# Shaping a Minibinder for a Bacterial Tyrosine Recombinase

A bulky tryptophan projects from a helix of the target, a bacterial tyrosine-type recombinase/integrase, into a site that mixes hydrophobic side chains with arginines. Against this site lies a 67-residue minibinder with two helices. All structures and binding outcomes described here are computed, not measured.

Target sequence: MFDNRKHLTSREVERLLEAIKGSRNAPRDFCLVLLMYRHGLRVSEACRLRLDQVDTKSRQLHVTRLKGGLSTTHPLRGDELRAIQKWLSVRGKLKPESKAFFVSEQKKPLHRSTVNLSRWKSFCPIASAK

Starting binder sequence: DEEEEEEERREEERMLAMAMALMREVFTDIMSNFMKKMKKSGKKSAEEDILELFEILMALMDVYVED

In silico complex, binder last:
């Protein structure tokens, strides 16, 4: 029972959400971070999130866990609904081919699988920004 | 069976690649936005904010990207 589950603190999340405001993809990124935090979604779970799993009318998020975890239904708060609606407006203008809730700037999913997690940690934009 | 397991592995790899691409965009957008704010505000305060934000983003990657 001593498996640690890391999570961001509420202060860290607030700091991150504030930093997102005014950025290039603010509506998407704000929604992504907020949903991941409030519902305990991993990024891969968020990336698998489909449009039909986000029910703004009944204020429900249908969460599907990876690797046989139980699917659950979570309520959405008002601030989450506002973030979702703002992102969906932007997403609709992109006319993506995917039914994924979150899409990248390219309008299509990336089809090249050249990225791995260890490489991401070694790639640091701050080092190039000094 | 073997075919289903192999297809699930390929799907997981594709989803991981998509997640990494999305997180790279998030990371880049946030850091770029803050660099612009740093030019506008006090140097010392902005630098500390950037380092803290970088640590938060690395924590985000550690907590939410690892499976």
């Amino acid at each position: 029972m001593f498996d640690n589950r890391k999570h961001l603190t509420s202060r860290e999340v607030e700091r991150l959400l504030e930093a997102i405001k005014g950025s290039r993809n603010a509506p998407r990124d704000f929604c992504l971070v907020l949903l991941m935090y409030r519902h305990g979604l991993r990024v891969s779970e968020a990336c698998r999130l489909r449009l039909d799993q986000v029910d703004t009318k009944s204020r429900q998020l249908h969460v599907t866990r990876l690797k046989g975890g139980l699917s659950t239904t979570h309520p959405l708060r008002g601030d989450e609904l506002r973030a979702i609606q703002k992102w969906l407006s932007v997403r609709g203008k992109l006319k993506p081919e995917s039914k994924a809730f979150f899409v990248s700037e390219q309008k299509k999913p990336l089809h090249r699988s050249t990225v791995n997690l260890s490489r991401w940690k070694s790639f640091c934009p701050i080092a190039s920004a000094k | 069976d073997e075919e289903e397991e192999e297809e699930e592995r390929r799907e997981e790899e594709r989803m991981l690649a998509m997640a990494m691409a999305l997180m790279r965009e998030v990371f880049t957008d946030i850091m770029s936005n803050f660099m612009k704010k740093m030019k506008k505000s006090g140097k010392k305060s902005a630098e500390e904010d950037i380092l803290e934000l970088f640590e938060i983003l690395m924590a985000l990657m550690d907590v939410y990207v690892e499976d």

The tryptophan is target Trp120, and both binder helices touch it. The first helix also meets target Arg28 and Val43, while the second runs along target Leu8, Arg15 and Leu16. Every change is made to the binder, and each design is compared with the baseline, the best design so far.

## 1. Arg24 to Phe and Tyr64 to Pro

The predicted verdict on Arg24 to Phe with Tyr64 to Pro is essentially unchanged binding. Phe24 keeps the contact with target Trp120 and adds target Phe123. Pro64, ending the second helix, loses tyrosine's packing against target Leu8 and Met36 and its backbone hydrogen bond with target Val43. A gain may be offsetting a loss, and neither change is kept.

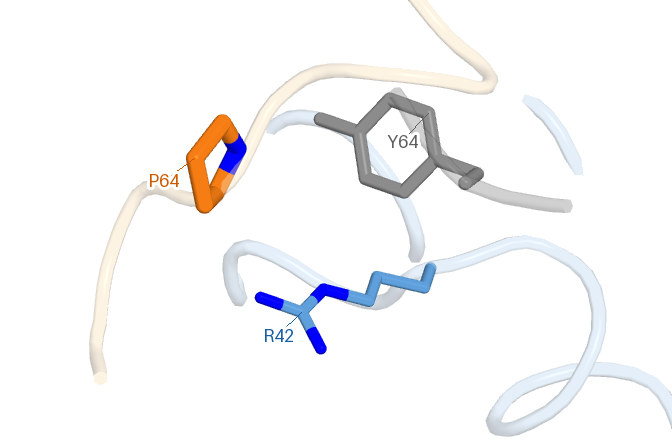
Tyr64 to Pro near target Arg42, with the old binder laid onto the new pose, the old side chain gray, the new one orange and target residues blue. The close-ups each come from a single predicted structure, whose polar contacts are dashed; the text follows the consensus of the predictions, so the two can differ.

## 2. Glu25 to Val and Phe54 to Gly

Once Glu25 to Val and Phe54 to Gly are introduced, predicted binding becomes far weaker. The model cannot place this binder reliably. Valine cannot reproduce Glu25's salt bridge to target Arg28, and glycine removes the ring that rests on target Cys124. Either loss could be responsible, and the baseline stands.

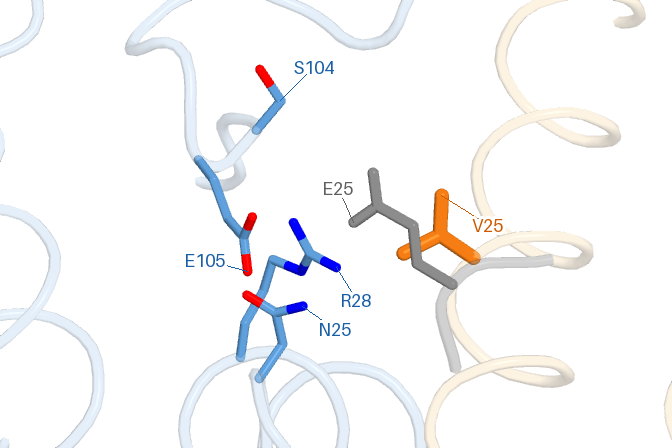
Glu25 to Val among target Asn25, Arg28, Ser104 and Glu105.

## 3. Leu22 to Arg and Glu52 to Asp

In the prediction, Leu22 to Arg with Glu52 to Asp seems to hurt binding badly. No dependable bound arrangement emerges. Leu22 ordinarily lies against target Arg28 and Leu32, where another positive charge may be unwelcome. Aspartate may also be too short to maintain Glu52's salt bridges to target Arg11 and Arg15. Both changes are dropped.

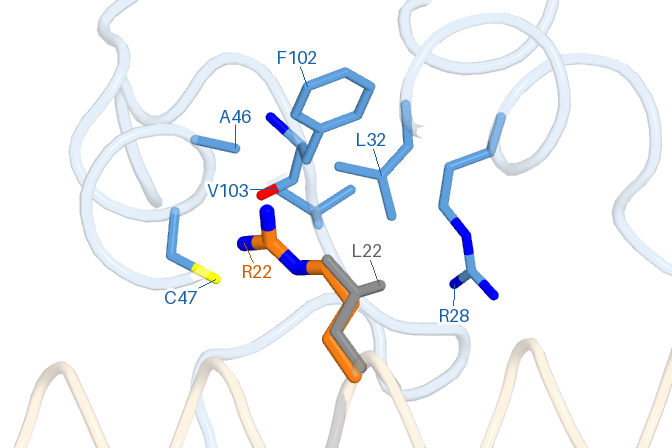
Leu22 to Arg, laid onto the earlier pose, near target Arg28, Leu32, Cys47 and Phe102.

## 4. Leu16 to Arg and Asp29 to Val

The computed verdict on Leu16 to Arg with Asp29 to Val is reduced binding. The binder's placement becomes uncertain. In the baseline, which is retained, binder Leu16 has no stable partner, whereas binder Asp29 hydrogen-bonds to target Asn25. Valine's side chain cannot make that bond, a plausible cost.

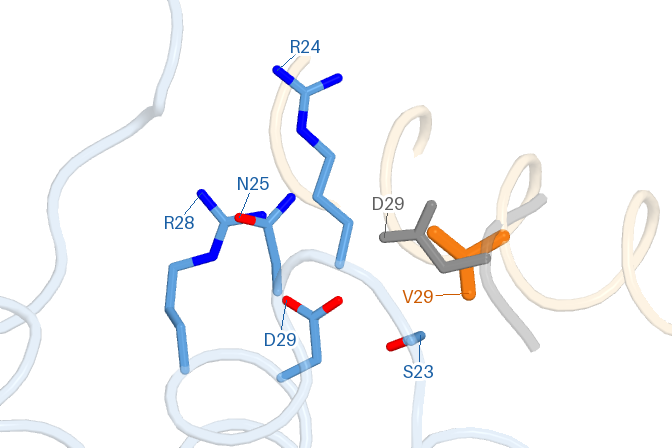
Asp29 to Val beside target Ser23, Arg24, Asn25, Arg28 and Asp29.

## 5. Met23 to Phe and Lys37 to Tyr

With Met23 to Phe and Lys37 to Tyr in place, the design is predicted to bind more weakly. Phe23 keeps methionine's contact with target Val43 and reaches target Trp120, while Tyr37 gives up lysine's faint contact with target Glu18 and Lys21. A rigid ring at position 23 may fit less well than a flexible chain, despite touching more. The pair is discarded.

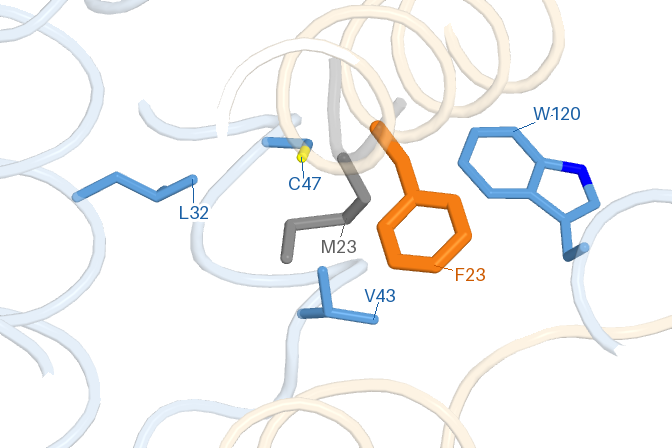
Met23 to Phe among target Leu32, Val43, Cys47 and Trp120.

## 6. Glu25 to Met and Tyr64 to Val

As modelled, Glu25 to Met with Tyr64 to Val seems to hurt binding. Met25 still touches target Arg28 but loses the salt bridge, along with the hydrogen bond to the backbone of target Glu105. Val64 retains target Met36 and the backbone bond with target Val43. Since design 1 tolerates proline at position 64, suspicion falls on position 25. Neither change is kept.

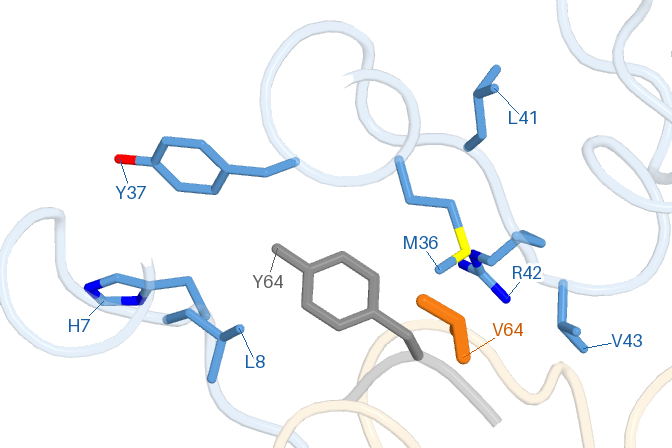
Tyr64 to Val near target Leu8, Met36, Arg42 and Val43.

## 7. Ile56 to Arg and Ala59 to Trp

For Ile56 to Arg with Ala59 to Trp, the predicted verdict is reduced binding. Ile56 nestles against target Glu12, Arg15 and Leu16. Arg56 instead forms salt bridges to target Asp3 and Glu12, and Trp59 reaches target Met1 and Phe2. The binder shifts, separating its Leu22 from target Leu32. The new contacts apparently do not repay the disturbed packing, so the baseline stays.

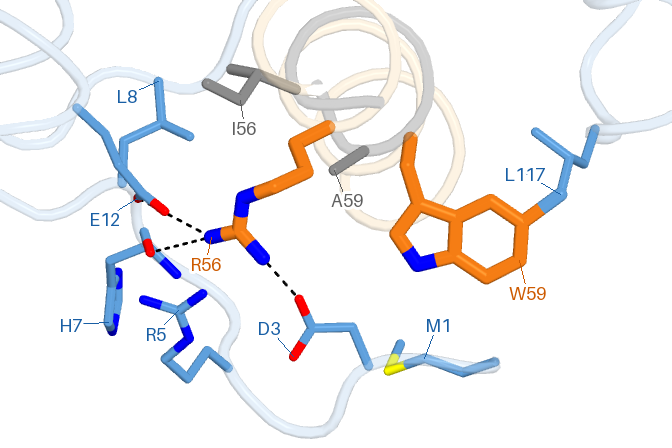
Ile56 to Arg and Ala59 to Trp near target Met1, Asp3, Leu8 and Glu12, with the old binder laid onto the new pose.

## 8. Met15 to Tyr and Asp29 to Arg

Once Met15 to Tyr and Asp29 to Arg are made, modelled binding becomes weaker. Tyr15 keeps target Arg48 but loses target Cys47. Arg29 turns a like-charge encounter with target Asp29 into a salt bridge, yet approaches the positive target Arg28 and loses the hydrogen bond to target Asn25. One repulsion may simply replace another. Both changes are dropped.

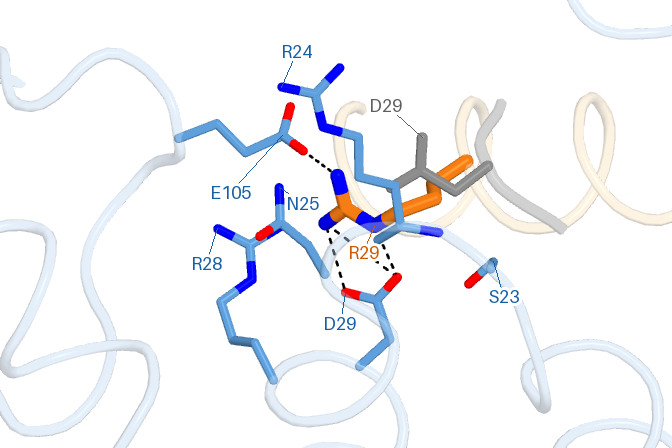
Asp29 to Arg beside target Asn25, Arg28 and Asp29.

## 9. Phe34 to Tyr and Glu66 to Asn

Phe34 to Tyr with Glu66 to Asn seems binding-neutral in the prediction. Phe34 only grazes target Arg15, whereas Tyr34 settles against target Ala19. In the binder's tail, Asn66 loses a backbone hydrogen bond to target Arg42. These effects may be small or may cancel, and the baseline is unchanged.

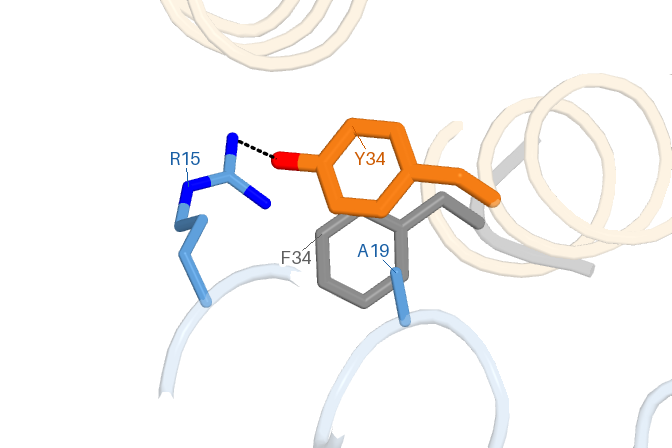
Phe34 to Tyr near target Arg15 and Ala19.

## 10. Leu22 to Tyr and Met35 to Phe

The modelled verdict on Leu22 to Tyr with Met35 to Phe is reduced binding. Position 35 has no lasting target contact either way. Tyr22 leaves target Arg28 and Leu32 for target Cys47, and binder Glu25 loses its hold on target Ser104 and the Glu105 backbone. The larger ring probably unsettles this neighborhood. Neither change is kept.

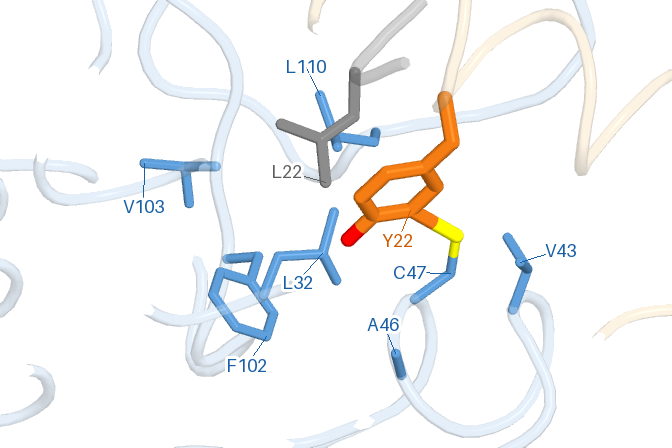
Leu22 to Tyr among target Leu32, Cys47, Phe102 and Leu110.

## 11. Ala17 to Arg and Val63 to Ile

Once Ala17 to Arg and Val63 to Ile are introduced, predicted binding becomes tighter. Where alanine just brushes target Leu110, Arg17 lies against target Pro109 and Leu110. Ile63 extends valine's packing on target His7 to target Arg5 and Leu8. Longer side chains at both ends of the interface may share the credit, and this design becomes the baseline.

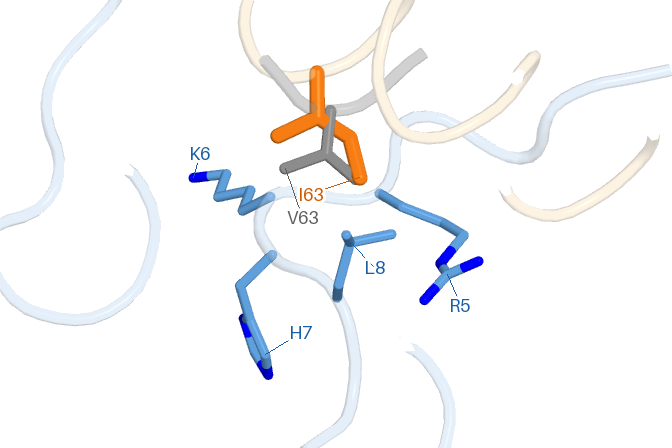
Val63 to Ile beside target Arg5, Lys6, His7 and Leu8.

## 12. Glu3 to Phe and Ala19 to Gly

In the model, Glu3 to Phe with Ala19 to Gly seems to help binding. Position 3 has no regular partner before or after, and Gly19 loosens alanine's contact with target Val43 and Cys47, so the local contacts do not explain the gain. Elsewhere, binder Met15 picks up target Cys47 and binder Glu13 forms a salt bridge to target Arg112, perhaps through subtle resettling. Both changes carry forward.

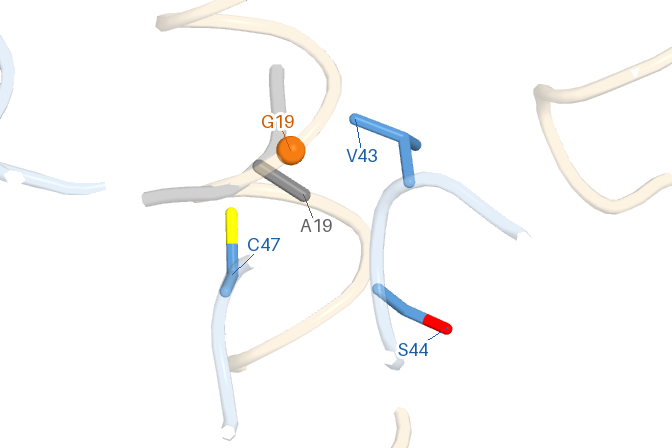
Ala19 to Gly facing target Val43, Ser44 and Cys47.

## 13. Leu22 to Met and Val65 to Ala

The predicted verdict on Leu22 to Met with Val65 to Ala is greatly reduced binding. Met22 keeps target Arg28 but trades target Leu32 and Ser104 for Phe102 and Val103. Ala65 nearly loses valine's contact with target Val43. Together with designs 3 and 10, this suggests that leucine's shape matters, although each includes a second change. The baseline stands.

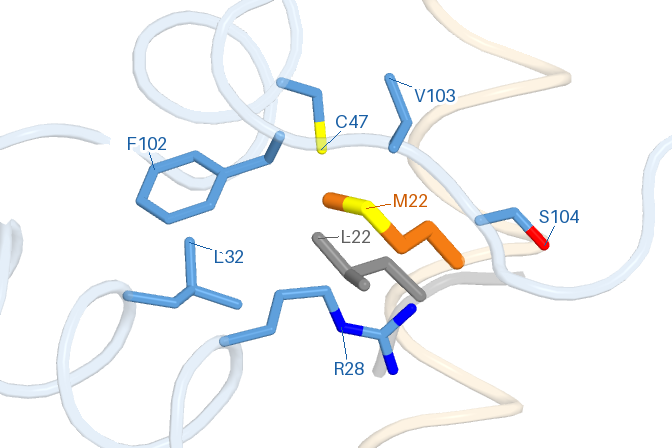
Leu22 to Met among target Arg28, Leu32, Phe102, Val103 and Ser104.

## 14. Glu12 to Ala and Arg24 to Pro

With Glu12 to Ala and Arg24 to Pro in place, the design is expected to bind far more weakly. Its position on the target is unresolved. In the baseline, binder Glu12 hardly reaches the target, while binder Arg24 lies on target Trp120 and Phe123. Design 1 tolerates phenylalanine at position 24, so proline's disruption of the helix is the likelier cause. The pair is discarded.

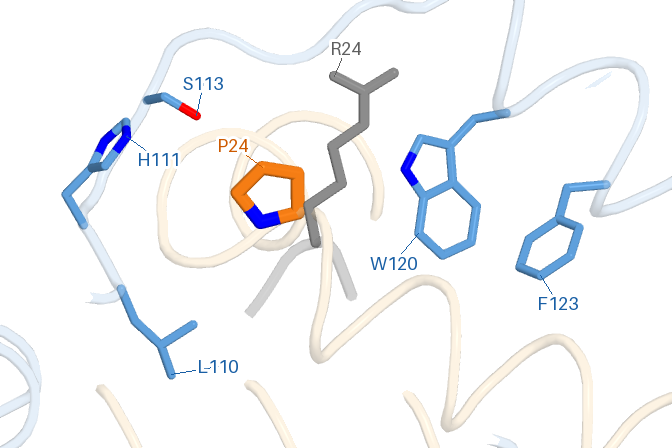
Arg24 to Pro near target Leu110, Trp120 and Phe123.

## 15. Glu13 to Lys and Leu53 to Met

Glu13 to Lys with Leu53 to Met seems to help predicted binding. Met53 keeps leucine's contact with target Ala19 and adds target Arg15, whose long side chain offers a surface for packing. Lys13 gives up the salt bridge to target Arg112, which therefore appears dispensable. The added packing may explain the gain, though neither change is tested alone. Both enter the baseline.

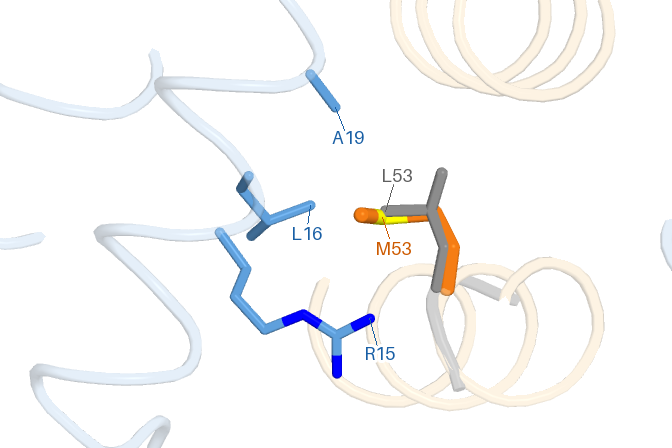
Leu53 to Met against target Arg15, Leu16 and Ala19.

## 16. Asp1 to Gln and Met23 to Ala

The computed verdict on Asp1 to Gln with Met23 to Ala is sharply reduced binding. Position 1 makes no consistent contact in either form. Met23 reaches target Met36 and Val43, whereas Ala23 only skims target Val43 and Cys47, probably leaving a hydrophobic space unfilled. Neither change is kept.

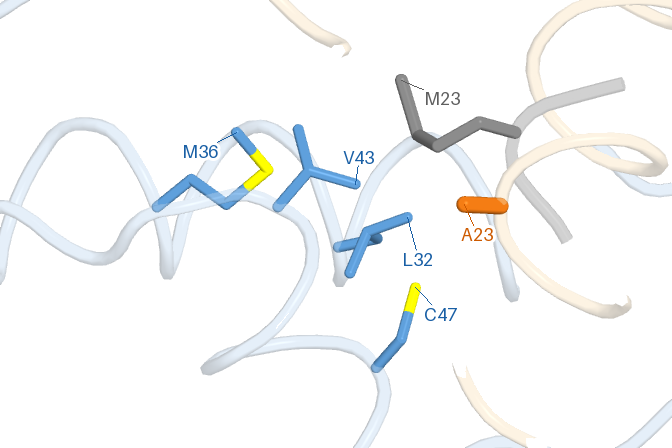
Met23 to Ala among target Leu32, Met36, Val43 and Cys47.

## 17. Leu16 to Ser and Asp62 to Lys

Once Leu16 to Ser and Asp62 to Lys are introduced, predicted binding becomes weaker. Ser16 loses a glancing contact with target Ser44, Lys62 gains one with target Asp3, and binder Ile56 parts from target Arg15. These differences explain little, although serine's lower helix propensity may contribute. The baseline is retained.

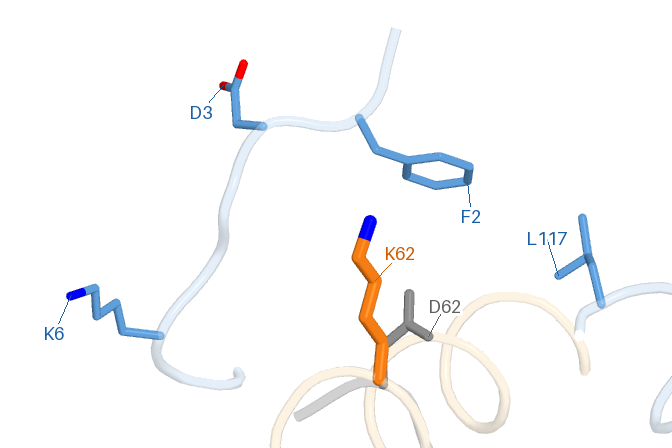
Asp62 to Lys near target Phe2, Asp3, Lys6 and Leu117.

## What this target wants from a binder

Design 15 is the best overall and is predicted to bind far better than the start. It carries Glu3 to Phe, Glu13 to Lys, Ala17 to Arg, Ala19 to Gly, Leu53 to Met and Val63 to Ile.

Final binder sequence: DEFEEEEERREEKRMLRMGMALMREVFTDIMSNFMKKMKKSGKKSAEEDILEMFEILMALMDIYVED

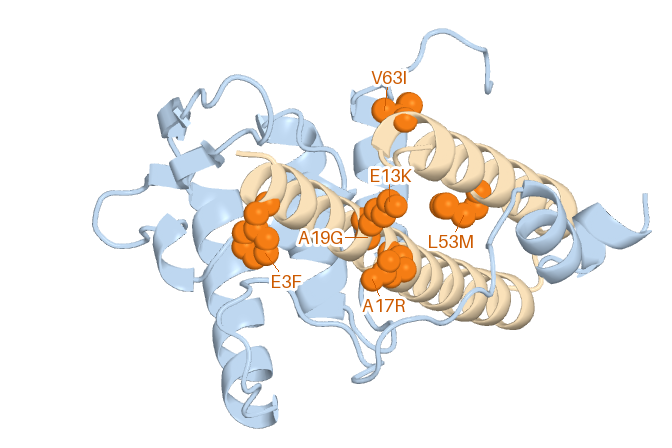
The final complex, with the target pale blue, the binder pale orange and side chains that differ from the start as orange spheres.

Because the changes come in pairs, preferences at single positions are inferences. On the first helix, the predictions favor closely fitted hydrophobic side chains: Leu22 against target Arg28 and Leu32, Met23 against target Met36 and Val43, and Met15 against target Cys47 and Arg48. Beside these, they favor acidic residues at binder positions 25 and 29, which both pair with target Arg28 in the final model.

Binder Phe27, Phe54, Met58 and Met61 give target Trp120 a nonpolar surround. Along the second helix, the favored design lays hydrophobic Met53, Ile56, Leu57, Leu60 and Ile63 over the target surface from His7 to Ala19, with binder Glu52 countering the charge of target Arg15.

The predictions argue against reshaping binder positions 22 and 23, removing the acids near target Arg28, placing arginine at position 56, or putting proline within the first helix. They favor extending the existing packing over adding salt bridges that disturb it.